# Reshaping a nanobody against a bacterial DUF503 protein

A glutamate juts from a helix of this bacterial DUF503 domain-containing protein, and in the starting model two nanobody arginines reached for it at once. Two aspartates lay along the same helical stretch, and a neighbouring strand offered hydrophobic side chains interspersed with arginines.

Target sequence: MVVASQTWELSLHGCASLKQKRSVIRSLRDRLRSKFNVSVAETGLQDVHARALLTIAVVSSDGRLVQSVLDKADRLVEEHGVATIVRVDREVY

Starting nanobody: QVQLQESGGGLVQAGGSLRLSCAASERIFRVHAIGWFRQAPGREREFLAQIRPFGGSTYYAESVKDRTTISRDNAKNTVYLEMNNLNADDTGIYFCAASRYRDRPLTEESDYWGQGTQVTVSS

Backbone model:
Amino acid sequence: MVVASQTWELSLHGCASLKQKRSVIRSLRDRLRSKFNVSVAETGLQDVHARALLTIAVVSSDGRLVQSVLDKADRLVEEHGVATIVRVDREVY
Amino acid sequence: QVQLQESGGGLVQAGGSLRLSCAASERIFRVHAIGWFRQAPGREREFLAQIRPFGGSTYYAESVKDRTTISRDNAKNTVYLEMNNLNADDTGIYFCAASRYRDRPLTEESDYWGQGTQVTVSS
């Protein structure tokens, strides 16, 4: 059994309000859950409209599948276009 | 365990080309921006180029961008630096570096560094 998480710190330069941020984060969360069998949550910076911490978690018996899912999720977030990835933290348990 | 390992240095003729390799651990290669610095004798380290994961965007120092290419081979977890039209000013130790920060150029405070590989340009 392999459990892993990946957290993006995101910069949301186009967001002027928490309402606009919530819309962007909901869009990212929904796309991630649509494409991958992952759990998704905003895990920090909730009170900051121009920034977010977004975390996914994945479990599988296949460690290469876990890494592949995390890589593809990273690409999806990178290519989204509204959020800029500041940094990424990946943990495998 | 070795996290970044440079290879491909040595003696090169003026006007020639270099191709350096940076083998990275799988974890660093998948997540981090990876790039290159060099240090000439008696000078500070100079940023050259960096590349982000998954064939992502490249970024080059203005002083070398017209003759330098950074690339990655995902099958080998390796980042390459190619530089053409070498001259004596290109002599120095070339370092591979990696950082989790992906929105800015690599700096001297990068998370991981290789040991360096010597490049010497002769006339």
């Amino acid at each position: 059994m392999v459990v892993a998480s990946q957290t993006w710190e995101l910069s949301l330069h186009g967001c002027a309000s928490l309402k606009q941020k919530r819309s962007v984060i909901r869009s990212l969360r929904d796309r991630l859950r649509s494409k991958f069998n992952v759990s998704v949550a905003e895990t920090g910076l909730q009170d900051v409209h121009a920034r977010a911490l977004l975390t996914i978690a994945v479990v599988s018996s296949d460690g290469r599948l876990v890494q592949s899912v995390l890589d593809k999720a990273d690409r999806l977030v990178e290519e989204h276009g509204v959020a800029t990835i500041v940094r990424v933290d990946r943990e495998v348990y | 365990q070795v996290q970044l390992q440079e290879s491909g240095g040595g003696l090169v003729q003026a006007g020639g080309s270099l191709r350096l390799s940076c083998a990275a651990s799988e974890r660093i290669f998948r997540v981090h921006a990876i790039g290159w610095f060099r240090q000439a004798p008696g000078r500070e380290r100079e940023f050259l180029a960096q590349i982000r994961p998954f064939g992502g965007s490249t970024y080059y120092a203005e002083s070398v961008k017209d003759r330098t290419t950074i690339s990655r081979d995902n099958a080998k977890n390796t980042v390459y630096l190619e530089m053409n039209n070498l001259n004596a000013d290109d002599t120095g130790i070339y370092f591979c570096a990696a950082s989790r920060y992906r929105d800015r150029p690599l700096t001297e405070e990068s998370d991981y560094w290789g040991q360096g590989t010597q490049v010497t340009v002769s006339s």

Every structure and outcome here reflects a computer's prediction of the interface, with nothing measured at the bench. Residues are numbered sequentially along each chain, not by an antibody scheme, and belong to the nanobody unless marked as the target's. Each variant was built from the best design so far, called the reference, and compared with it.

## 1. R30D and D103S

In CDR1, R30 formed a salt bridge with target D71 and touched target Q67, while D103 in CDR3 rested on target V86. With R30D and D103S, computed binding went down sharply, and no reliable pose emerged. Placing an acid beside target D71 may have turned attraction into repulsion, though D103S could also have contributed.

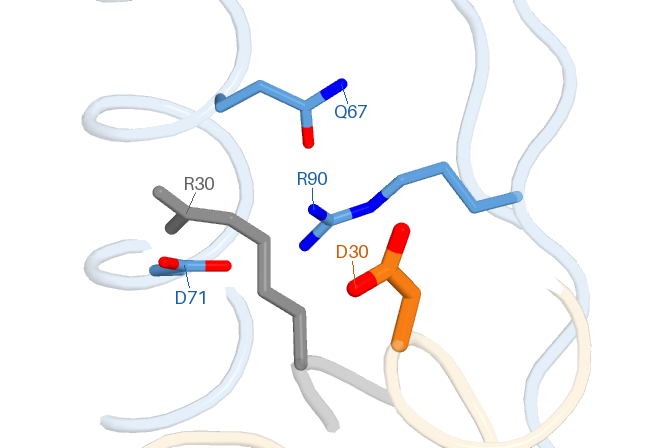
R30D near target Q67, D71 and R90, with the old side chain gray, the new one orange and target residues blue. These views use one predicted model apiece and draw its polar contacts as dashes; the text counts only contacts that most of the models share.

## 2. F54Y and R102K

F54 in CDR2 lay against target D71 and D74. R102 in CDR3 formed salt bridges with target D74 and E78, packed against target I85 and V88, and shared a backbone hydrogen bond with target V86. Predicted affinity was far lower after F54Y and R102K, and the placement became uncertain. Lysine keeps the charge but may not span two acids as arginine's broad guanidinium group can.

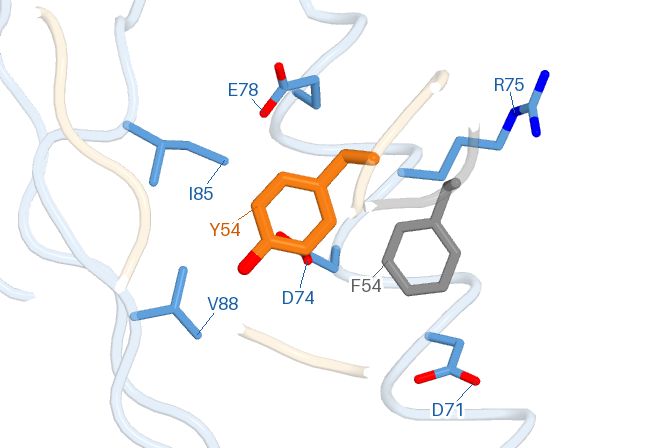
F54Y laid onto the reference pose, near target D71, D74, R75 and E78.

## 3. H32F and R52N

H32 in CDR1 had no consistent target contact, whereas R52 in CDR2 made a salt bridge with target E78. The variant with H32F and R52N ranked better and became the reference.

Neither new residue touched the target steadily, and R27 lost its hydrogen bond to the backbone of target R90 and its salt bridge with target E91. The contacts do not explain the gain.

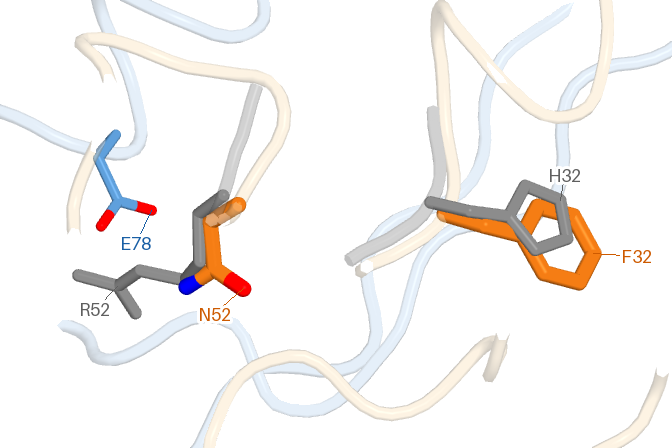
R52N and H32F, shown with target E78.

## 4. R30N and D103M

R30N removed the charge paired with target D71, and D103M put a longer, hydrophobic side chain where aspartate had met target V86. Together they were expected to hurt binding badly. The nanobody could not be placed with confidence, perhaps partly because a short, neutral amide cannot replace a salt bridge.

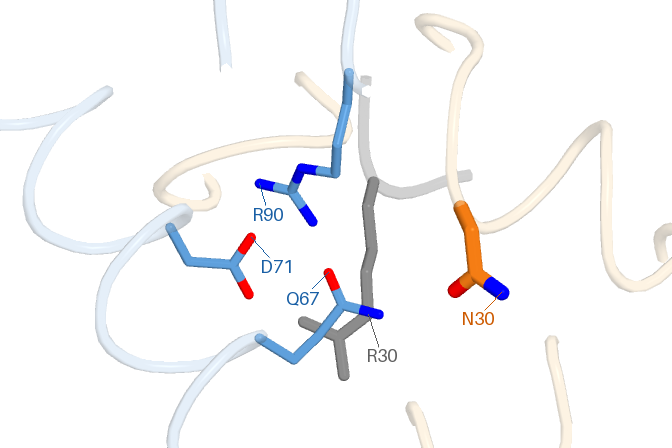
R30N beside target Q67, D71 and R90.

## 5. R100K and R102F

Both changes fell in CDR3: R100K at a contact with target R87, and R102F at the bridge to target D74 and E78. This variant ranked far worse and had no dependable pose. Phenylalanine might suit the strand's hydrophobic residues, but it offers the two acids no countercharge.

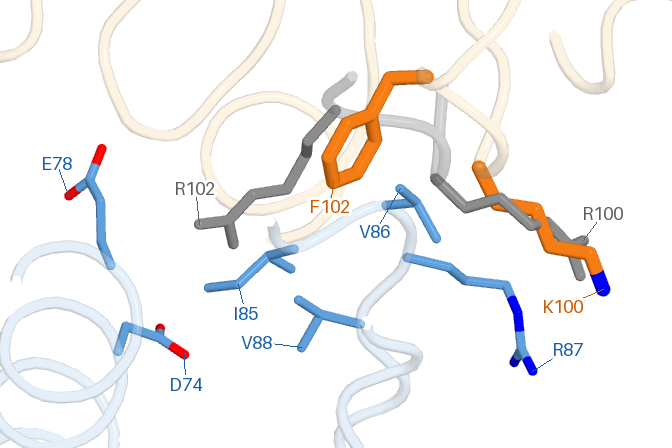
R102F and R100K with target D74, E78 and I85 through V88.

## 6. R30N and R100D

Two arginines were replaced, the partner of target D71 through R30N and the neighbour of target R87 through R100D. Computed binding dropped steeply, leaving the geometry unresolved. An acid might complement target R87, but any such benefit was apparently outweighed, possibly by the loss of R30.

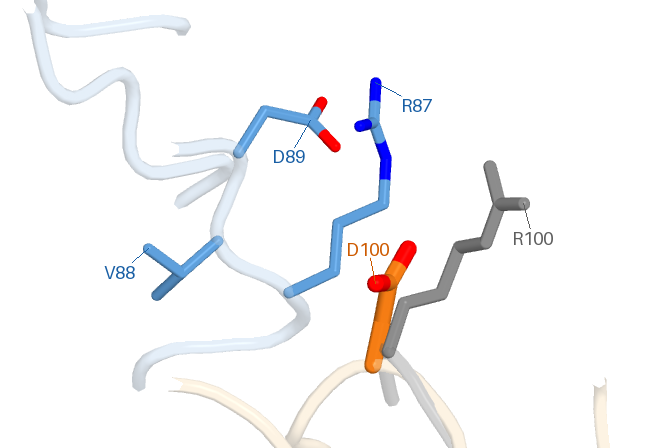
R100D overlaid on the reference pose, beside target R87, V88 and D89.

## 7. R30S and R102Q

Between them, R30 and R102 paired with target D71, D74 and E78. Making both neutral with R30S and R102Q left predicted affinity much lower. No trustworthy pose remained, plausibly because all three helix acids had lost their charged partners.

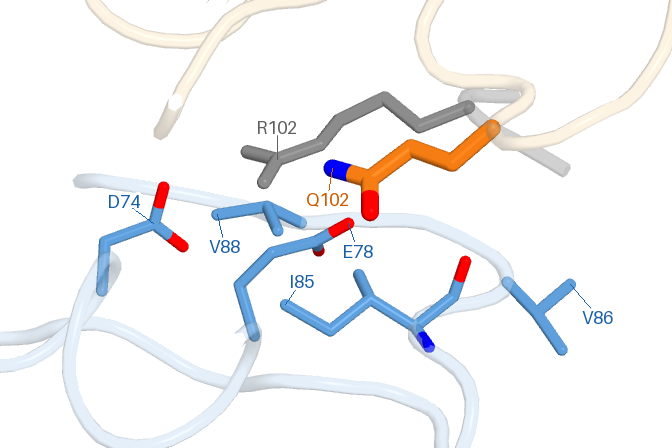
R102Q placed on the reference pose, among target D74, E78, I85 and V88.

## 8. R30K and V31W

R30K kept a positive charge facing target D71, while V31W greatly enlarged a CDR1 residue nestled against target V88 and R90. The pair ranked far worse, with no clear docking arrangement. Tryptophan may have been too bulky, or lysine a poor stand-in for arginine.

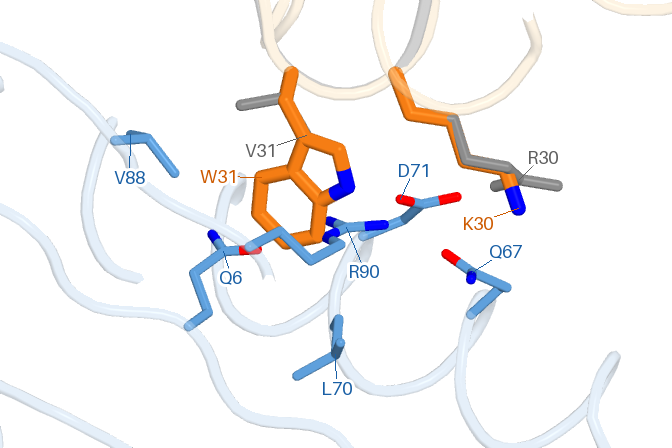
V31W and R30K laid onto the reference pose, near target Q67, L70, D71, V88 and R90.

## 9. F54T and R100K

In the reference, F54 now leaned on target R75, and R100 on target R87. With F54T and R100K, computed binding went up, and both changes were carried forward.

T54 packed against target D74, R75 and E78, while K100 only grazed target V86, R87 and V88. A small polar residue may fit this charged helix better than an aromatic ring, although the two changes were not tested separately.

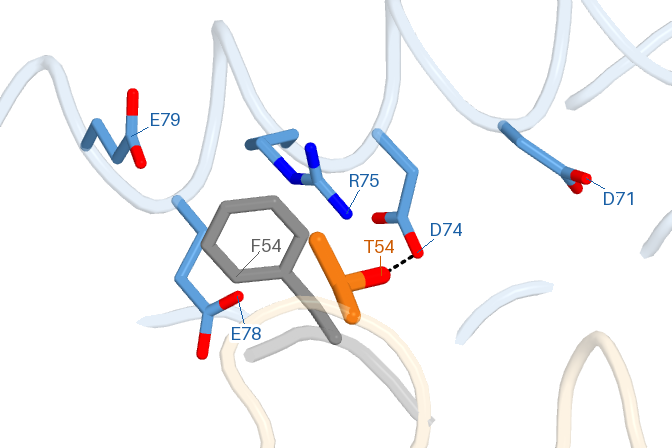
F54T alongside target D71, D74, R75 and E78.

## 10. T54R and D103R

T54R and D103R introduced arginines where threonine had touched target D74, R75 and E78, and aspartate had touched target V86. Predicted affinity fell a long way, and the model settled on no convincing pose. Two long, positive side chains may have crowded an interface already rich in arginine.

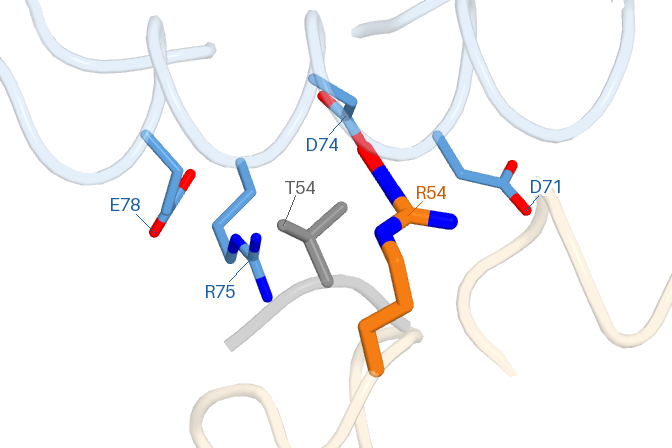
T54R with target D71, D74, R75 and E78.

## 11. V31T and S57I

V31T added polarity, with little difference in size, against target V88 and R90. S57I enlarged a CDR2 residue that only brushed target E78. Predicted affinity was higher, making this the new reference.

T31 kept valine's contacts, I57 packed against target E78, and N52 gained a hydrogen bond to that glutamate. A snugger fit around target E78 is a plausible reason, but V31T may share the credit.

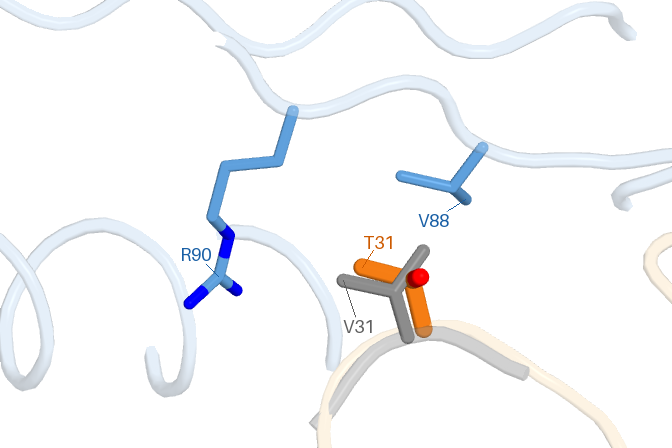
V31T next to target V88 and R90.

## 12. R102S and R104K

R102S cut back the side chain linking target D74 and E78, and R104K altered a CDR3 residue in glancing contact with target V86. The result ranked far worse and lacked a reliable pose. Serine is probably too short to reach the helix acids, and it carries no charge.

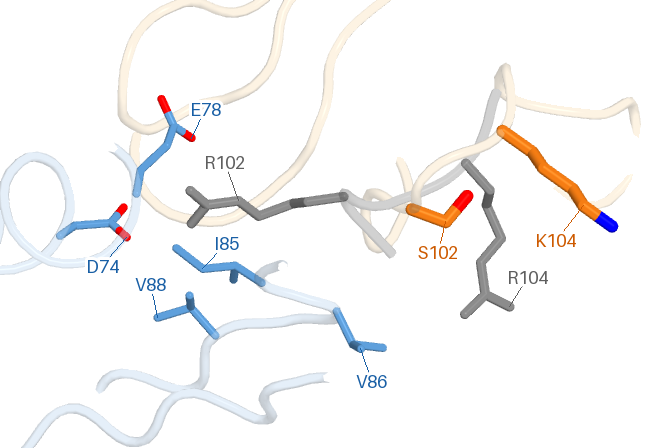
R102S and R104K overlaid on the reference pose, with target D74, E78, I85, V86 and V88.

## 13. P53M and D103R

P53 in CDR2 just reached target D74, and D103 sat against target V86. After P53M and D103R, computed binding went far down and the nanobody's position was uncertain. Losing proline may have loosened CDR2, or the charge reversal may have disturbed CDR3.

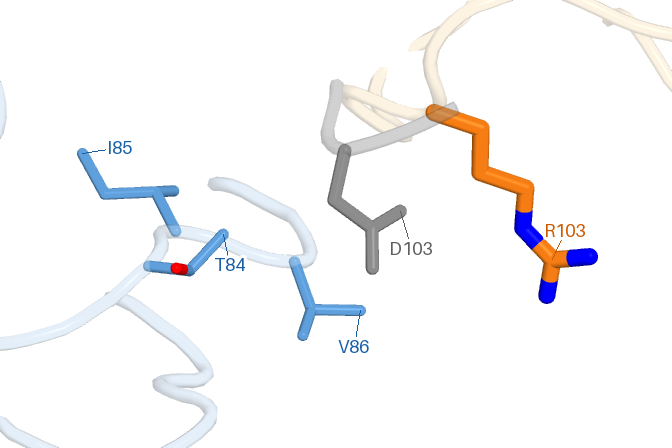
D103R beside target T84, I85 and V86.

## 14. R30M and K100E

R30 paired with target D71 and touched target Q67 and R90, the latter a like charge. K100 similarly lay near target R87. R30M and K100E removed both potential repulsions, and the combination was expected to hurt binding greatly.

E100 made a salt bridge with target R87, and Y101 gained a hydrogen bond to it, but M30 kept only the contact with target R90. This suggests that R30's hold on the helix mattered more than the new bonds to the strand.

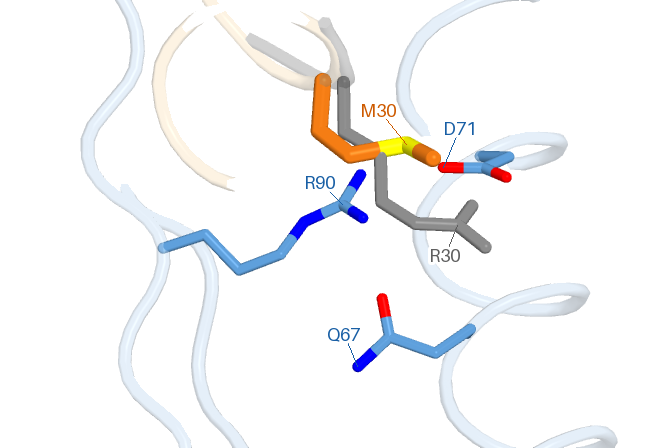
R30M among target Q67, D71 and R90.

## 15. T54R and Y101I

T54 lay against target D74, R75 and E78, by now hydrogen bonding to the last, while Y101 in CDR3 covered target V86 and R87. With T54R and Y101I, predicted affinity was lower.

R54 formed salt bridges with target D71 and D74 but approached the positive target R75 and R90. K100 gained a salt bridge with target D89, while I101 lost touch with target V86, and T31 with target V88. Repulsion and lost packing may have outweighed the added charge pairs.

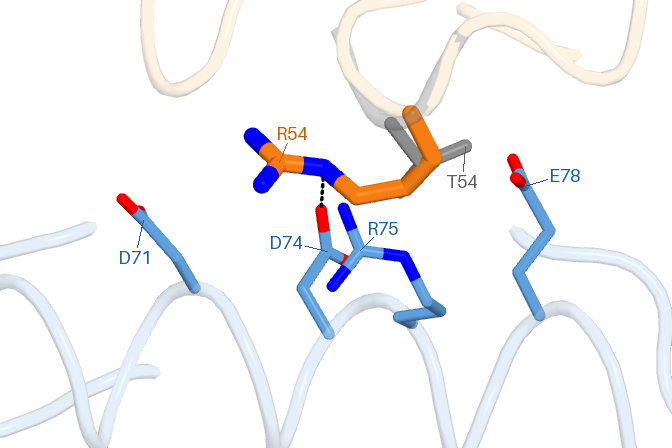
T54R facing target D71, D74, R75 and E78.

## 16. P53I and I57R

P53I replaced the proline skimming target D74, and I57R put a positive charge where isoleucine met target E78. Computed binding went down heavily.

I53 had no steady contact, R57 only grazed target E78 without forming a salt bridge, and T54 lost its packing against target D74. CDR2 may have needed proline's rigidity, isoleucine's fit, or both.

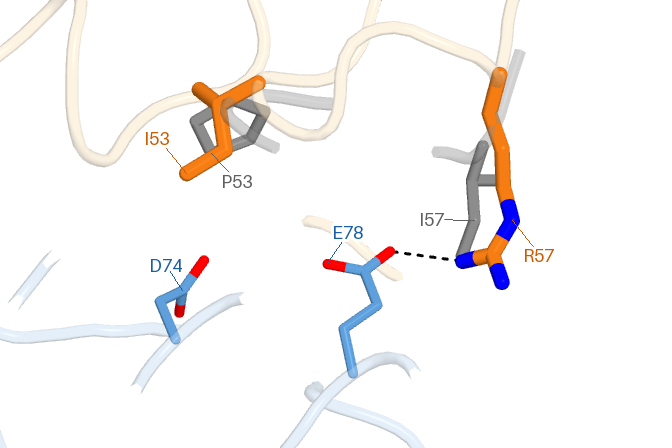
I57R and P53I with target D74 and E78.

## 17. I57L and R102Y

I57L moved a side-chain branch beside target E78, and R102Y put an aromatic ring in place of the bridge to target D74 and E78. The variant ranked far worse.

Y102 preserved the strand packing and backbone hydrogen bond, but offered only a hydrogen bond to target D74 in place of the salt bridges. L57 scarcely reached target E78, and N52 lost its bond there. Holding the strand was apparently not enough once the grip on that glutamate loosened.

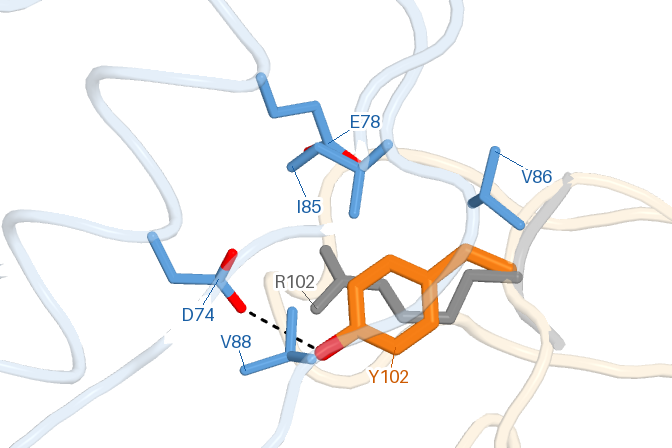
R102Y amid target D74, E78, I85, V86 and V88.

## 18. R102M and D103Y

R102M left a long but uncharged side chain facing target D74 and E78, while D103Y added bulk at target V86. Predicted affinity was much lower, with no credible pose. Methionine can imitate arginine's hydrocarbon stem, so the missing charged tip is one suspect and the bulky tyrosine another.

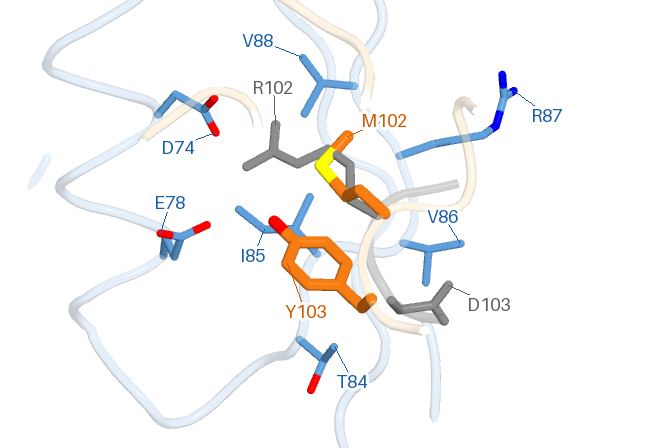
R102M and D103Y laid onto the reference pose, near target D74, E78 and T84 through V88.

## 19. R102K and D103W

R102K retained the charge directed at target D74 and E78, and D103W placed a large ring at the contact with target V86. These changes were expected to hurt binding severely, and the pose was unresolved. As in variant 2, lysine may have lacked arginine's reach, though the accompanying change again clouded the cause.

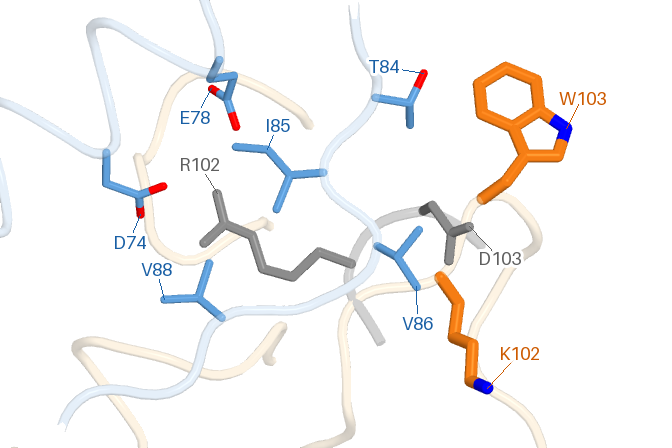
D103W and R102K overlaid on the reference pose, with target D74, E78, I85, V86 and V88.

## What this target wants from a binder

The best design was variant 11, which carried H32F, R52N, F54T, R100K, V31T and S57I. It ranked far better than the start, and its interface was predicted with confidence.

Final nanobody: QVQLQESGGGLVQAGGSLRLSCAASERIFRTFAIGWFRQAPGREREFLAQINPTGGITYYAESVKDRTTISRDNAKNTVYLEMNNLNADDTGIYFCAASKYRDRPLTEESDYWGQGTQVTVSS

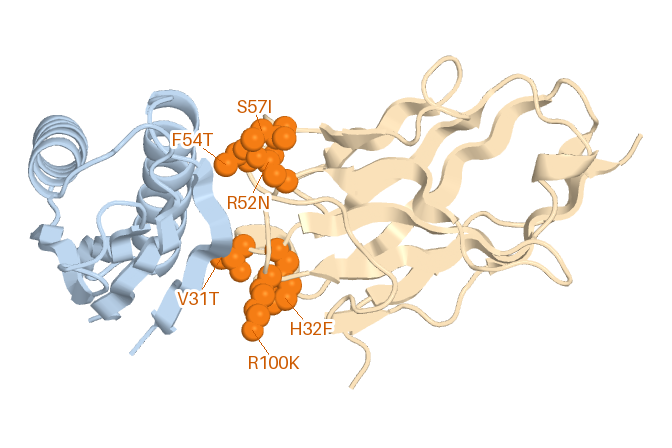
The final complex, with the target pale blue, the nanobody pale orange and side chains that differ from the start as orange spheres.

The predictions favor two arginines facing the helix acids. R102 bridged target D74 and E78 while lying along the strand, and R30 paired with target D71. Every variant that replaced either ranked far worse, even with lysine, as did every variant that replaced D103 beside target V86. Changes always came in pairs, so these individual roles remain inferences.

Around target E78, the predictions favor neutral side chains of modest size: N52 and T54 for hydrogen bonds and I57 for packing, with P53 retained. Along the strand, they favor a small residue at position 31 against target V88, and tyrosine at 101 over target V86 and R87, with lysine tolerated at 100.

They argue against removing the two arginines, adding bulk at 31 or 103, and putting extra arginines at 54 or 57. New salt bridges did not raise predicted affinity when they came at the cost of existing contacts.